# Nanobody substitutions against an archaeal DUF86 protein

The target was a DUF86 domain-containing protein from Archaea. The site was mostly helical, with a few loop residues, and mixed charged and hydrophobic side chains.

Target sequence: MSKRTPELFVQDMLEAIEKIERYTSSIEDLEDFMREDMVVDAVLRNLEIIGEAAKNIPEDLRSKYGEIPWKRVVGLRNVVIHGYFAVDLEVVWVIVKRQLPELKEVLLKMMEELERSENK

Starting nanobody (VHH): QVQLVETGGGLVQPGGSLRLSCTASGYTSDDYIDNWVRQAPGKGLEWLSGINADGSTTYYVDSVKGRFTISRDNAKNTLYLQMNSLQPDDTAVYFCARLEIGGLVDGRFYWGQGTQVTVSS

This is the structural model for those sequences.
Amino acid sequence: MSKRTPELFVQDMLEAIEKIERYTSSIEDLEDFMREDMVVDAVLRNLEIIGEAAKNIPEDLRSKYGEIPWKRVVGLRNVVIHGYFAVDLEVVWVIVKRQLPELKEVLLKMMEELERSENK
Amino acid sequence: QVQLVETGGGLVQPGGSLRLSCTASGYTSDDYIDNWVRQAPGKGLEWLSGINADGSTTYYVDSVKGRFTISRDNAKNTLYLQMNSLQPDDTAVYFCARLEIGGLVDGRFYWGQGTQVTVSS
Repeated sequence: MSKRTPELFVQDMLEAIEKIERYTSSIEDLEDFMREDMVVDAVLRNLEIIGEAAKNIPEDLRSKYGEIPWKRVVGLRNVVIHGYFAVDLEVVWVIVKRQLPELKEVLLKMMEELERSENK
Repeated sequence: QVQLVETGGGLVQPGGSLRLSCTASGYTSDDYIDNWVRQAPGKGLEWLSGINADGSTTYYVDSVKGRFTISRDNAKNTLYLQMNSLQPDDTAVYFCARLEIGGLVDGRFYWGQGTQVTVSS
């Protein structure tokens, strides 16, 4: 089923967030997260995907959804980890547990509005 | 910006105890995680423990679980590390550090100057 290009990128962001949620669903805290290097790698890859997808959304559309901090979301492409030093992983854990759920809620509303506009 | 000052370090015998304090002053947001980090002689930084701003969630590296307890007293704006059963390999400079949470991918760390802990016979 074909979708308009902006909706595809929003869907890519949502799918990457959902993957991160699944990968971390059995991880209870930062201590466990730091021990799971394969999970950490998968999380980092999906954060990069979120940032790349956000970059590809046209600027005129991004400006209509200013409640999303687009510069910071695009910046997820560039998360730097210094050999899994615990301080870097603490930042990633905060992103996963506190910031992505809020982004997901806004993206779901954005997708609804885009789909409503296209269907009507 | 916040300033962090550690106190409570010193010389202790193996098996002994110390309580470190870290007092915060200056401006800071309400959204942060406080941490204890140490650096043994000739080694890199080792993260030990973290606590969120209201004290409801704590984290520890495995090597100190059961021996070290992080806590805070928000009325005094002070972070604590209770260290029990100290061993010679716990000898290090101990730092408190605050991760101030700003937004996606943008955390800011503030560091104290450190306090020396020496565990020796």

All structures and binding changes here were computed, not measured. Numbering is sequential along each chain rather than following an antibody scheme. Each mutant was built from and compared with the incumbent, the best design up to that point.

## 1. Val105 to Leu

The binder's Val105, in CDR3, only grazed target Arg72, Leu76, Ile95 and Gln99. In predicted binding, leucine made the nanobody superior to the starting design, and it was kept. Leu105 packed against all four plus target Val73, probably because its extra carbon reached space that valine left empty.

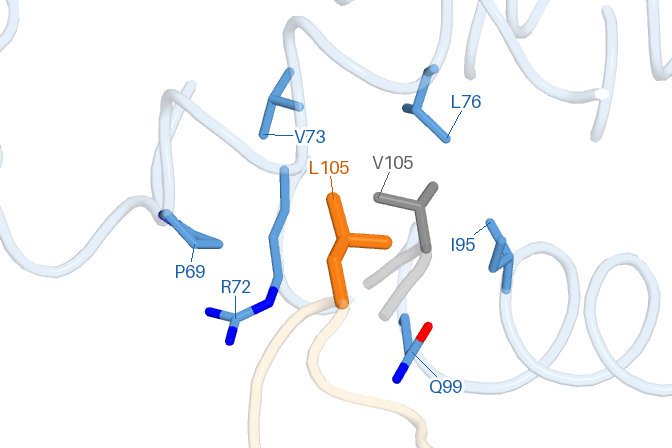
Val105 to Leu near target Arg72, Val73, Leu76 and Ile95, with the old side chain gray, the new one orange and target residues blue. Only one of the repeated predictions is pictured each time, with dashes for its possible hydrogen bonds; the text follows the consensus of the predictions, so the two can differ.

## 2. Ile33 to Trp, Tyr59 to His

CDR1's Ile33 rested on target Glu90, and CDR2's Tyr59 on target Asp29, Leu30 and Glu31. The computed result of installing tryptophan and histidine was weaker binding, so the incumbent stayed. No reliable pose emerged; tryptophan may have been too bulky, or histidine too small.

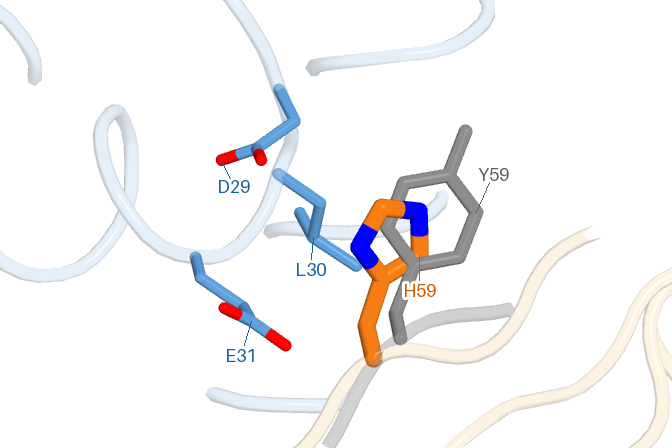
Tyr59 to His beside target Asp29, Leu30 and Glu31.

## 3. Ile101 to Leu, Gly103 to Thr

In CDR3, Ile101 touched target Val94, while Gly103 made a backbone hydrogen bond to target Gln99. The substitutions appeared detrimental to modelled binding and were dropped. Leu101 still met Val94, but Thr103 only brushed Gln99. The lost bond may have mattered, though neither change was tested alone.

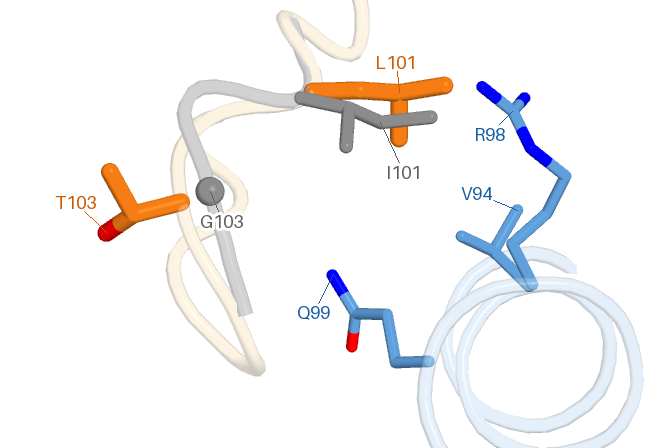
Ile101 to Leu and Gly103 to Thr near target Val94, Arg98 and Gln99.

## 4. Ile101 to Glu

Glutamate replaced the isoleucine lying against target Val94. Swapped into the incumbent, it was predicted to impair binding severely and was discarded. The complex could not be modelled confidently, plausibly because a carboxylate is costly to bury against valine.

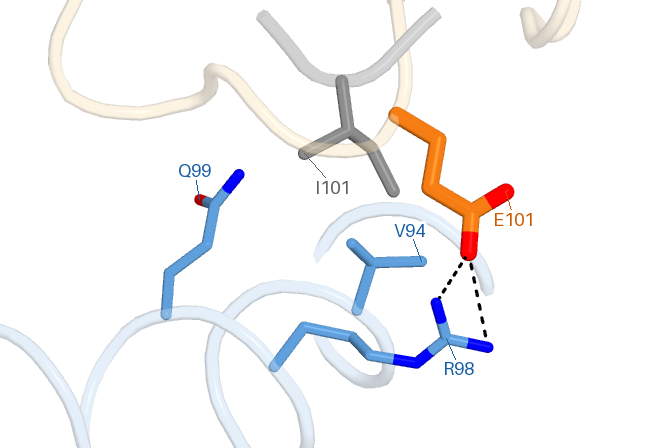
Ile101 to Glu near target Val94, Arg98 and Gln99.

## 5. Leu99 to Val

CDR3's Leu99 sat against target Glu90 and Val91. For expected binding, valine left the nanobody inferior to the incumbent, so leucine stayed. Val99 touched target Val87 instead, suggesting that the shorter, beta-branched chain could not reproduce leucine's fit.

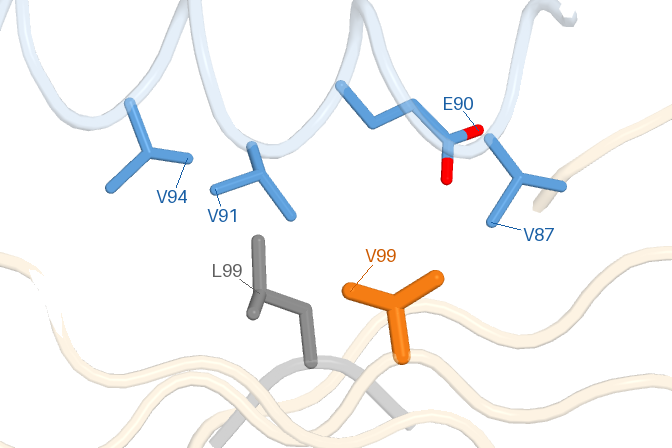
Leu99 to Val among target Val87, Glu90, Val91 and Val94.

## 6. Ile101 to Val, Asp106 to Leu

Ile101 contacted target Val94, and CDR3's Asp106 lay against target Arg72 in a salt bridge. Computed binding was much weaker with valine and leucine, and neither was kept. With no dependable pose, the lost charge pair and the shortened side chain at 101 both remained suspects.

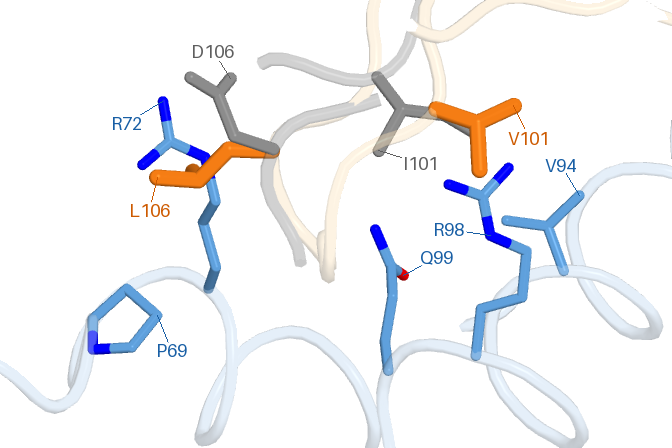
Ile101 to Val and Asp106 to Leu, overlaid on the incumbent's pose near target Val94 and Arg72.

## 7. Ile33 to Val, Asp106 to Leu

This mutant shortened Ile33, which touched target Glu90, and again removed the aspartate paired with target Arg72. The combination appeared highly detrimental to predicted binding and was rejected. Its pose was uncertain. Two large losses sharing Leu106 hinted that the salt bridge mattered, without isolating it.

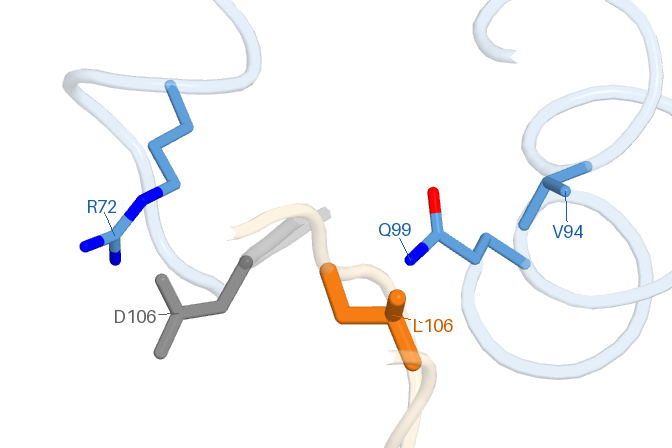
Asp106 to Leu, overlaid on the incumbent's pose near target Arg72 and Gln99.

## 8. Leu105 to Tyr

Leu105 nestled among target Arg72, Val73, Leu76, Ile95 and Gln99. Placed in the incumbent, tyrosine impaired modelled binding, so leucine remained. No trustworthy pose resulted, but a rigid ring with a polar tip probably suited this largely hydrophobic pocket poorly.

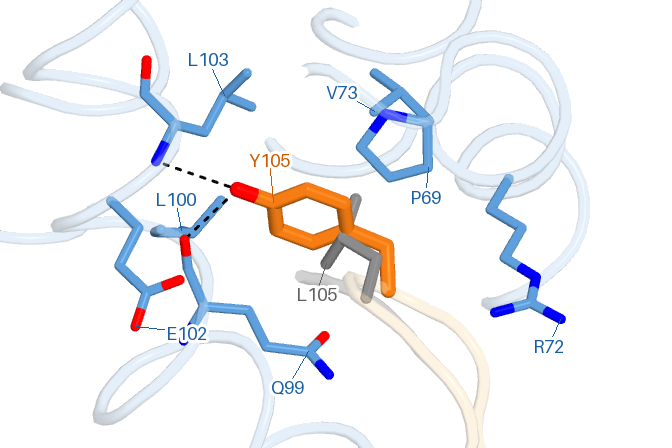
Leu105 to Tyr near target Arg72, Val73 and Gln99.

## 9. Asp31 to Leu, Ile33 to Leu

In CDR1, Asp31 formed a salt bridge with target Arg98, and Ile33 touched target Glu90. In predicted binding, the double-leucine mutant was far inferior to the incumbent and was set aside. Its placement was unresolved, although leucine's inability to pair with arginine offered one explanation.

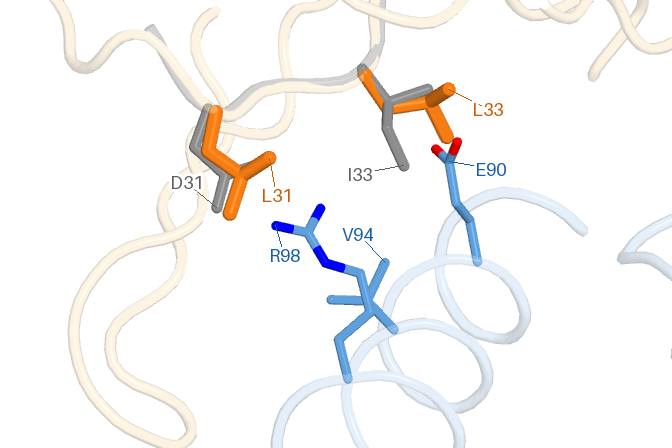
Asp31 to Leu and Ile33 to Leu, overlaid on the incumbent's pose near target Arg98 and Glu90.

## 10. Leu104 to Met, Phe109 to Lys

In CDR3, Leu104 contacted target Pro69 and Gln99, while Phe109 covered target Val87 and Val91. Tighter binding was computed for the mutant, which became the incumbent.

Met104 reached target Pro69, Glu102, Leu103 and Val106, with a backbone hydrogen bond to Glu102. Lys109 formed salt bridges with target Asp88 and Glu90. Elsewhere, binder Asp106 gained a backbone hydrogen bond to target Gln99, and binder Trp47 lost contact with target Ala86. Methionine's flexible reach, lysine's match to an acidic patch, or both could explain the gain.

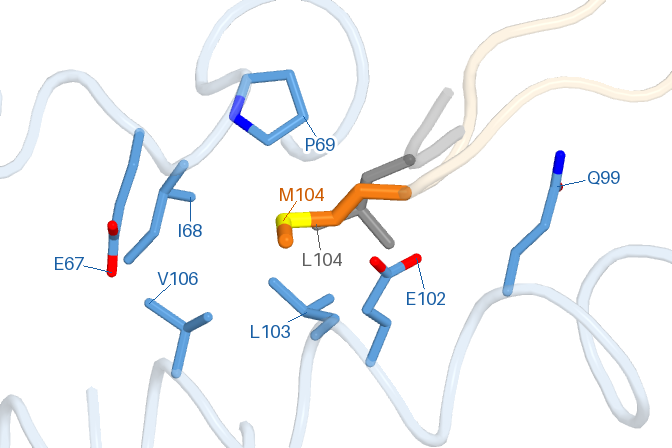
Leu104 to Met near target Pro69, Glu102, Leu103 and Val106.

## 11. Gly103 to Ala, Leu105 to Pro

Gly103 skimmed target Glu102, and Leu105 packed against target Arg72, Val73, Leu76 and Ile95. Alanine and proline together appeared very damaging to predicted binding and were dropped. No pose was convincing; proline may have distorted the loop while giving up leucine's packing.

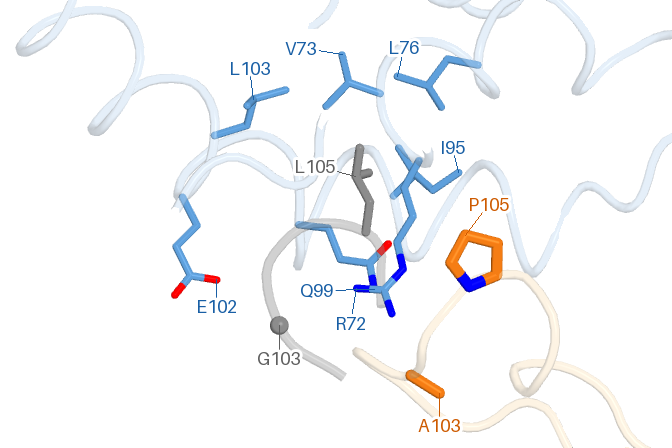
Gly103 to Ala and Leu105 to Pro, overlaid on the incumbent's pose near target Glu102, Val73 and Leu76.

## 12. Leu105 to Tyr, Asp106 to Gly

Leu105 occupied that same pocket, while Asp106 paired with target Arg72 and made a backbone hydrogen bond to target Gln99. Introduced together, tyrosine and glycine sharply impaired computed binding, leaving the incumbent in place. The contacts could not be established, but losing aspartate plausibly compounded tyrosine's poor fit.

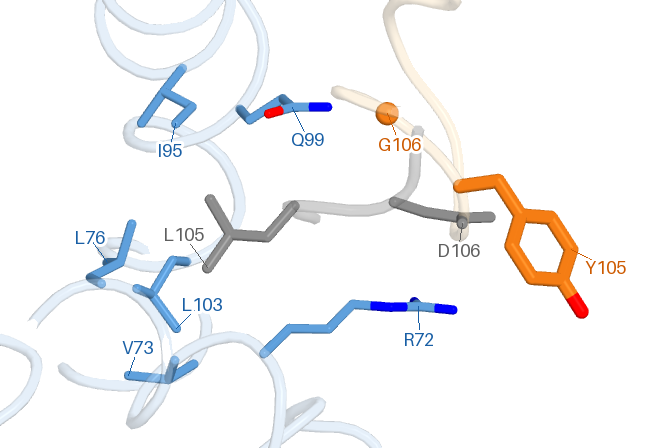
Leu105 to Tyr and Asp106 to Gly, overlaid on the incumbent's pose near target Arg72, Leu76 and Gln99.

## 13. Gly103 to Phe, Gly107 to Ile

Of these CDR3 glycines, Gly103 hardly reached target Glu102 and Gly107 had no consistent partner. The substitutions made the nanobody superior in predicted binding, and both were carried forward.

Phe103 lay against Glu102, Ile107 packed against target Val91, Ile95 and Gln99, and binder Met104 gained a backbone hydrogen bond to target Arg72. The larger side chains probably buried unused surface, though their separate contributions were unknown.

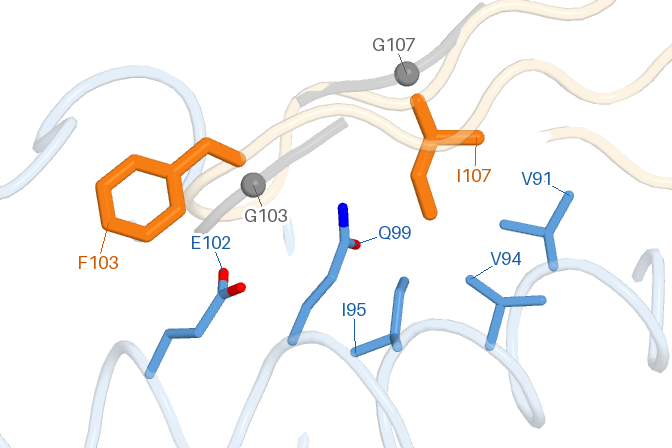
Gly103 to Phe and Gly107 to Ile near target Val91, Ile95, Gln99 and Glu102.

## 14. Ser29 to Phe, Met104 to Leu

CDR1's Ser29 made no lasting target contact. Met104 touched target Pro69, Glu102, Leu103 and Val106, with backbone hydrogen bonds to target Arg72 and Glu102. Computed binding was essentially unaltered, so the incumbent stayed.

Phe29 found no partner either. Leu104 lost Leu103 and the Arg72 bond, and binder Ile107 lost target Val91. New contacts may have compensated: binder Val37 and Trp47 met target Val87, and binder Leu105 gained a backbone hydrogen bond to target Gln99.

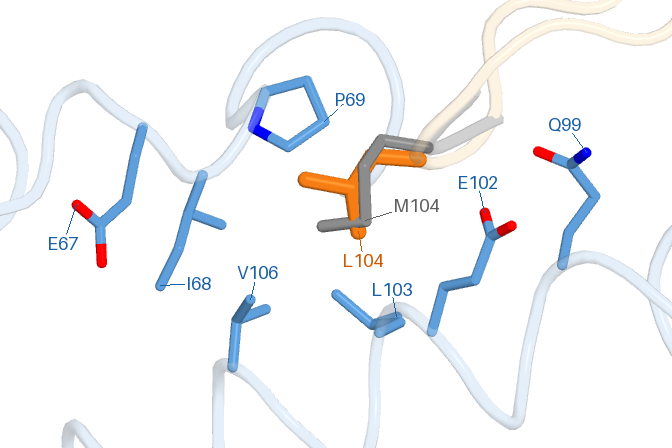
Met104 to Leu near target Pro69, Glu102, Leu103 and Val106.

## 15. Leu99 to Asn

Leu99 now rested on target Glu90, Val91 and Val94. Asparagine appeared strongly detrimental to modelled binding and was rejected. Asn99 hydrogen-bonded to Glu90, but the packing disappeared, as did binder Lys109's salt bridge to that glutamate. One polar contact apparently could not repay those losses.

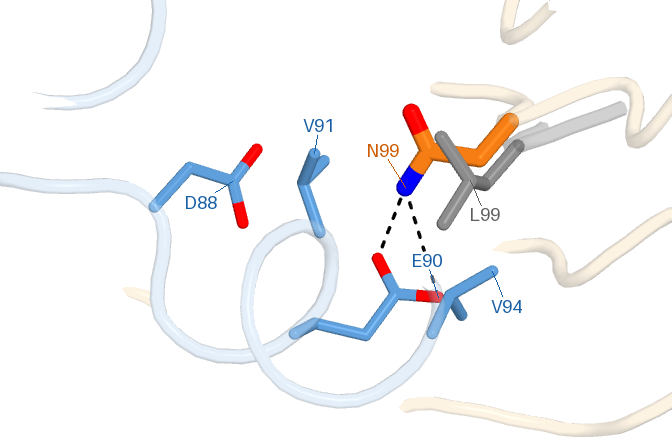
Leu99 to Asn among target Asp88, Glu90, Val91 and Val94.

## 16. Ile33 to Val, Leu99 to Ile

Both original residues touched target Glu90, with Leu99 also reaching target Val91 and Val94. Swapped into the incumbent, the pair greatly impaired predicted binding and was not kept. Val33 lost steady target contact, and Ile99 missed Val94. Length and branching seemed important, though these modest contact changes hardly explained so large a drop.

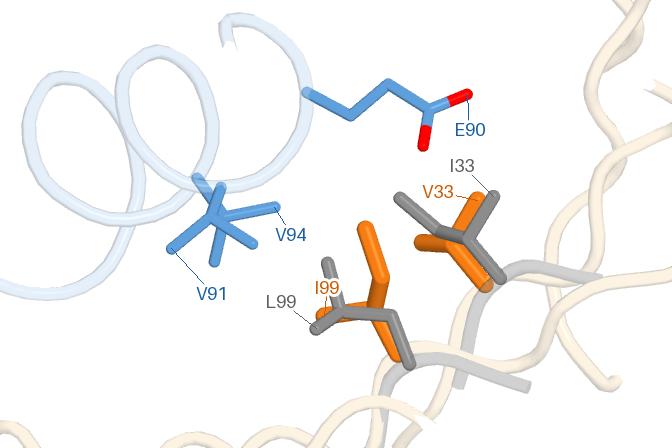
Ile33 to Val and Leu99 to Ile near target Glu90, Val91 and Val94.

## 17. Asp31 to Asn, Gly102 to Leu

Asp31 paired with target Arg98, and CDR3's Gly102 made a backbone hydrogen bond to target Gln99. In expected binding, the mutant was far inferior to the incumbent and was discarded.

Asn31 merely grazed Arg98, which binder Ile101 now contacted, and Leu102 had no stable partner. Binder Phe103 lost its packing against target Glu102, and binder Met104 lost both backbone hydrogen bonds. Removing the charge, disturbing the loop, or both were likely responsible.

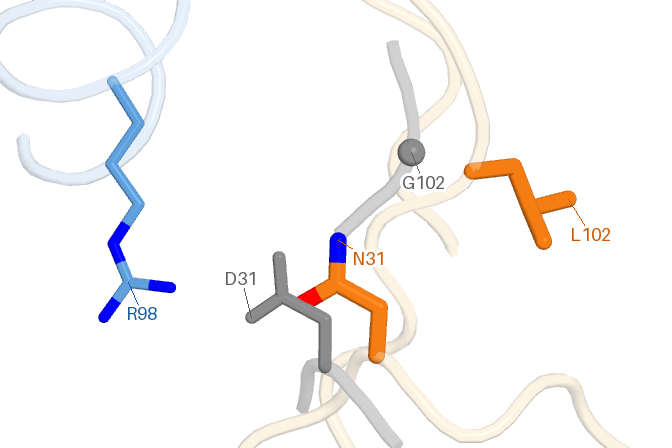
Asp31 to Asn and Gly102 to Leu, shown with target Arg98.

## What the predictions favored

Mutant 13 was the best overall, with far better predicted binding than the start. It carried Gly103 to Phe, Leu104 to Met, Val105 to Leu, Gly107 to Ile and Phe109 to Lys.

Final sequence: QVQLVETGGGLVQPGGSLRLSCTASGYTSDDYIDNWVRQAPGKGLEWLSGINADGSTTYYVDSVKGRFTISRDNAKNTLYLQMNSLQPDDTAVYFCARLEIGFMLDIRKYWGQGTQVTVSS

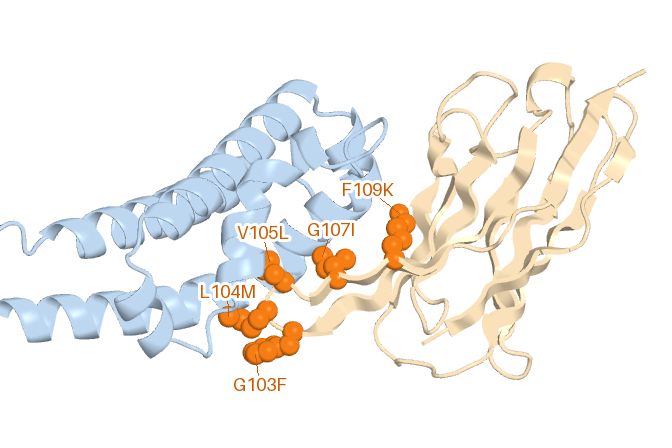
The final complex, with the target pale blue, the binder pale orange and side chains differing from the start as orange spheres.

The predictions favored a CDR3 with closely fitted hydrophobic side chains. Single substitutions supported Leu99 against target Val91 and Val94, Ile101 against Val94, and Leu105 in the pocket around target Val73, Leu76 and Ile95. Binder Phe103 and Ile107 helped as a pair, as did Met104 and Lys109, although position 104 seemed to tolerate leucine.

Around that core, the favored design matched charges: binder Asp31 with target Arg98, binder Asp106 with target Arg72, and binder Lys109 with target Asp88 and Glu90. It also retained Ile33, Tyr59 and Gly102, though these, like the charged positions, were only changed in double mutants.

The predictions argued against polar replacements at binder positions 99 and 101, beta-branching at 99, and valine, tyrosine or probably proline at 105. Every mutant that removed Asp31 or Asp106 suffered a large loss in predicted binding.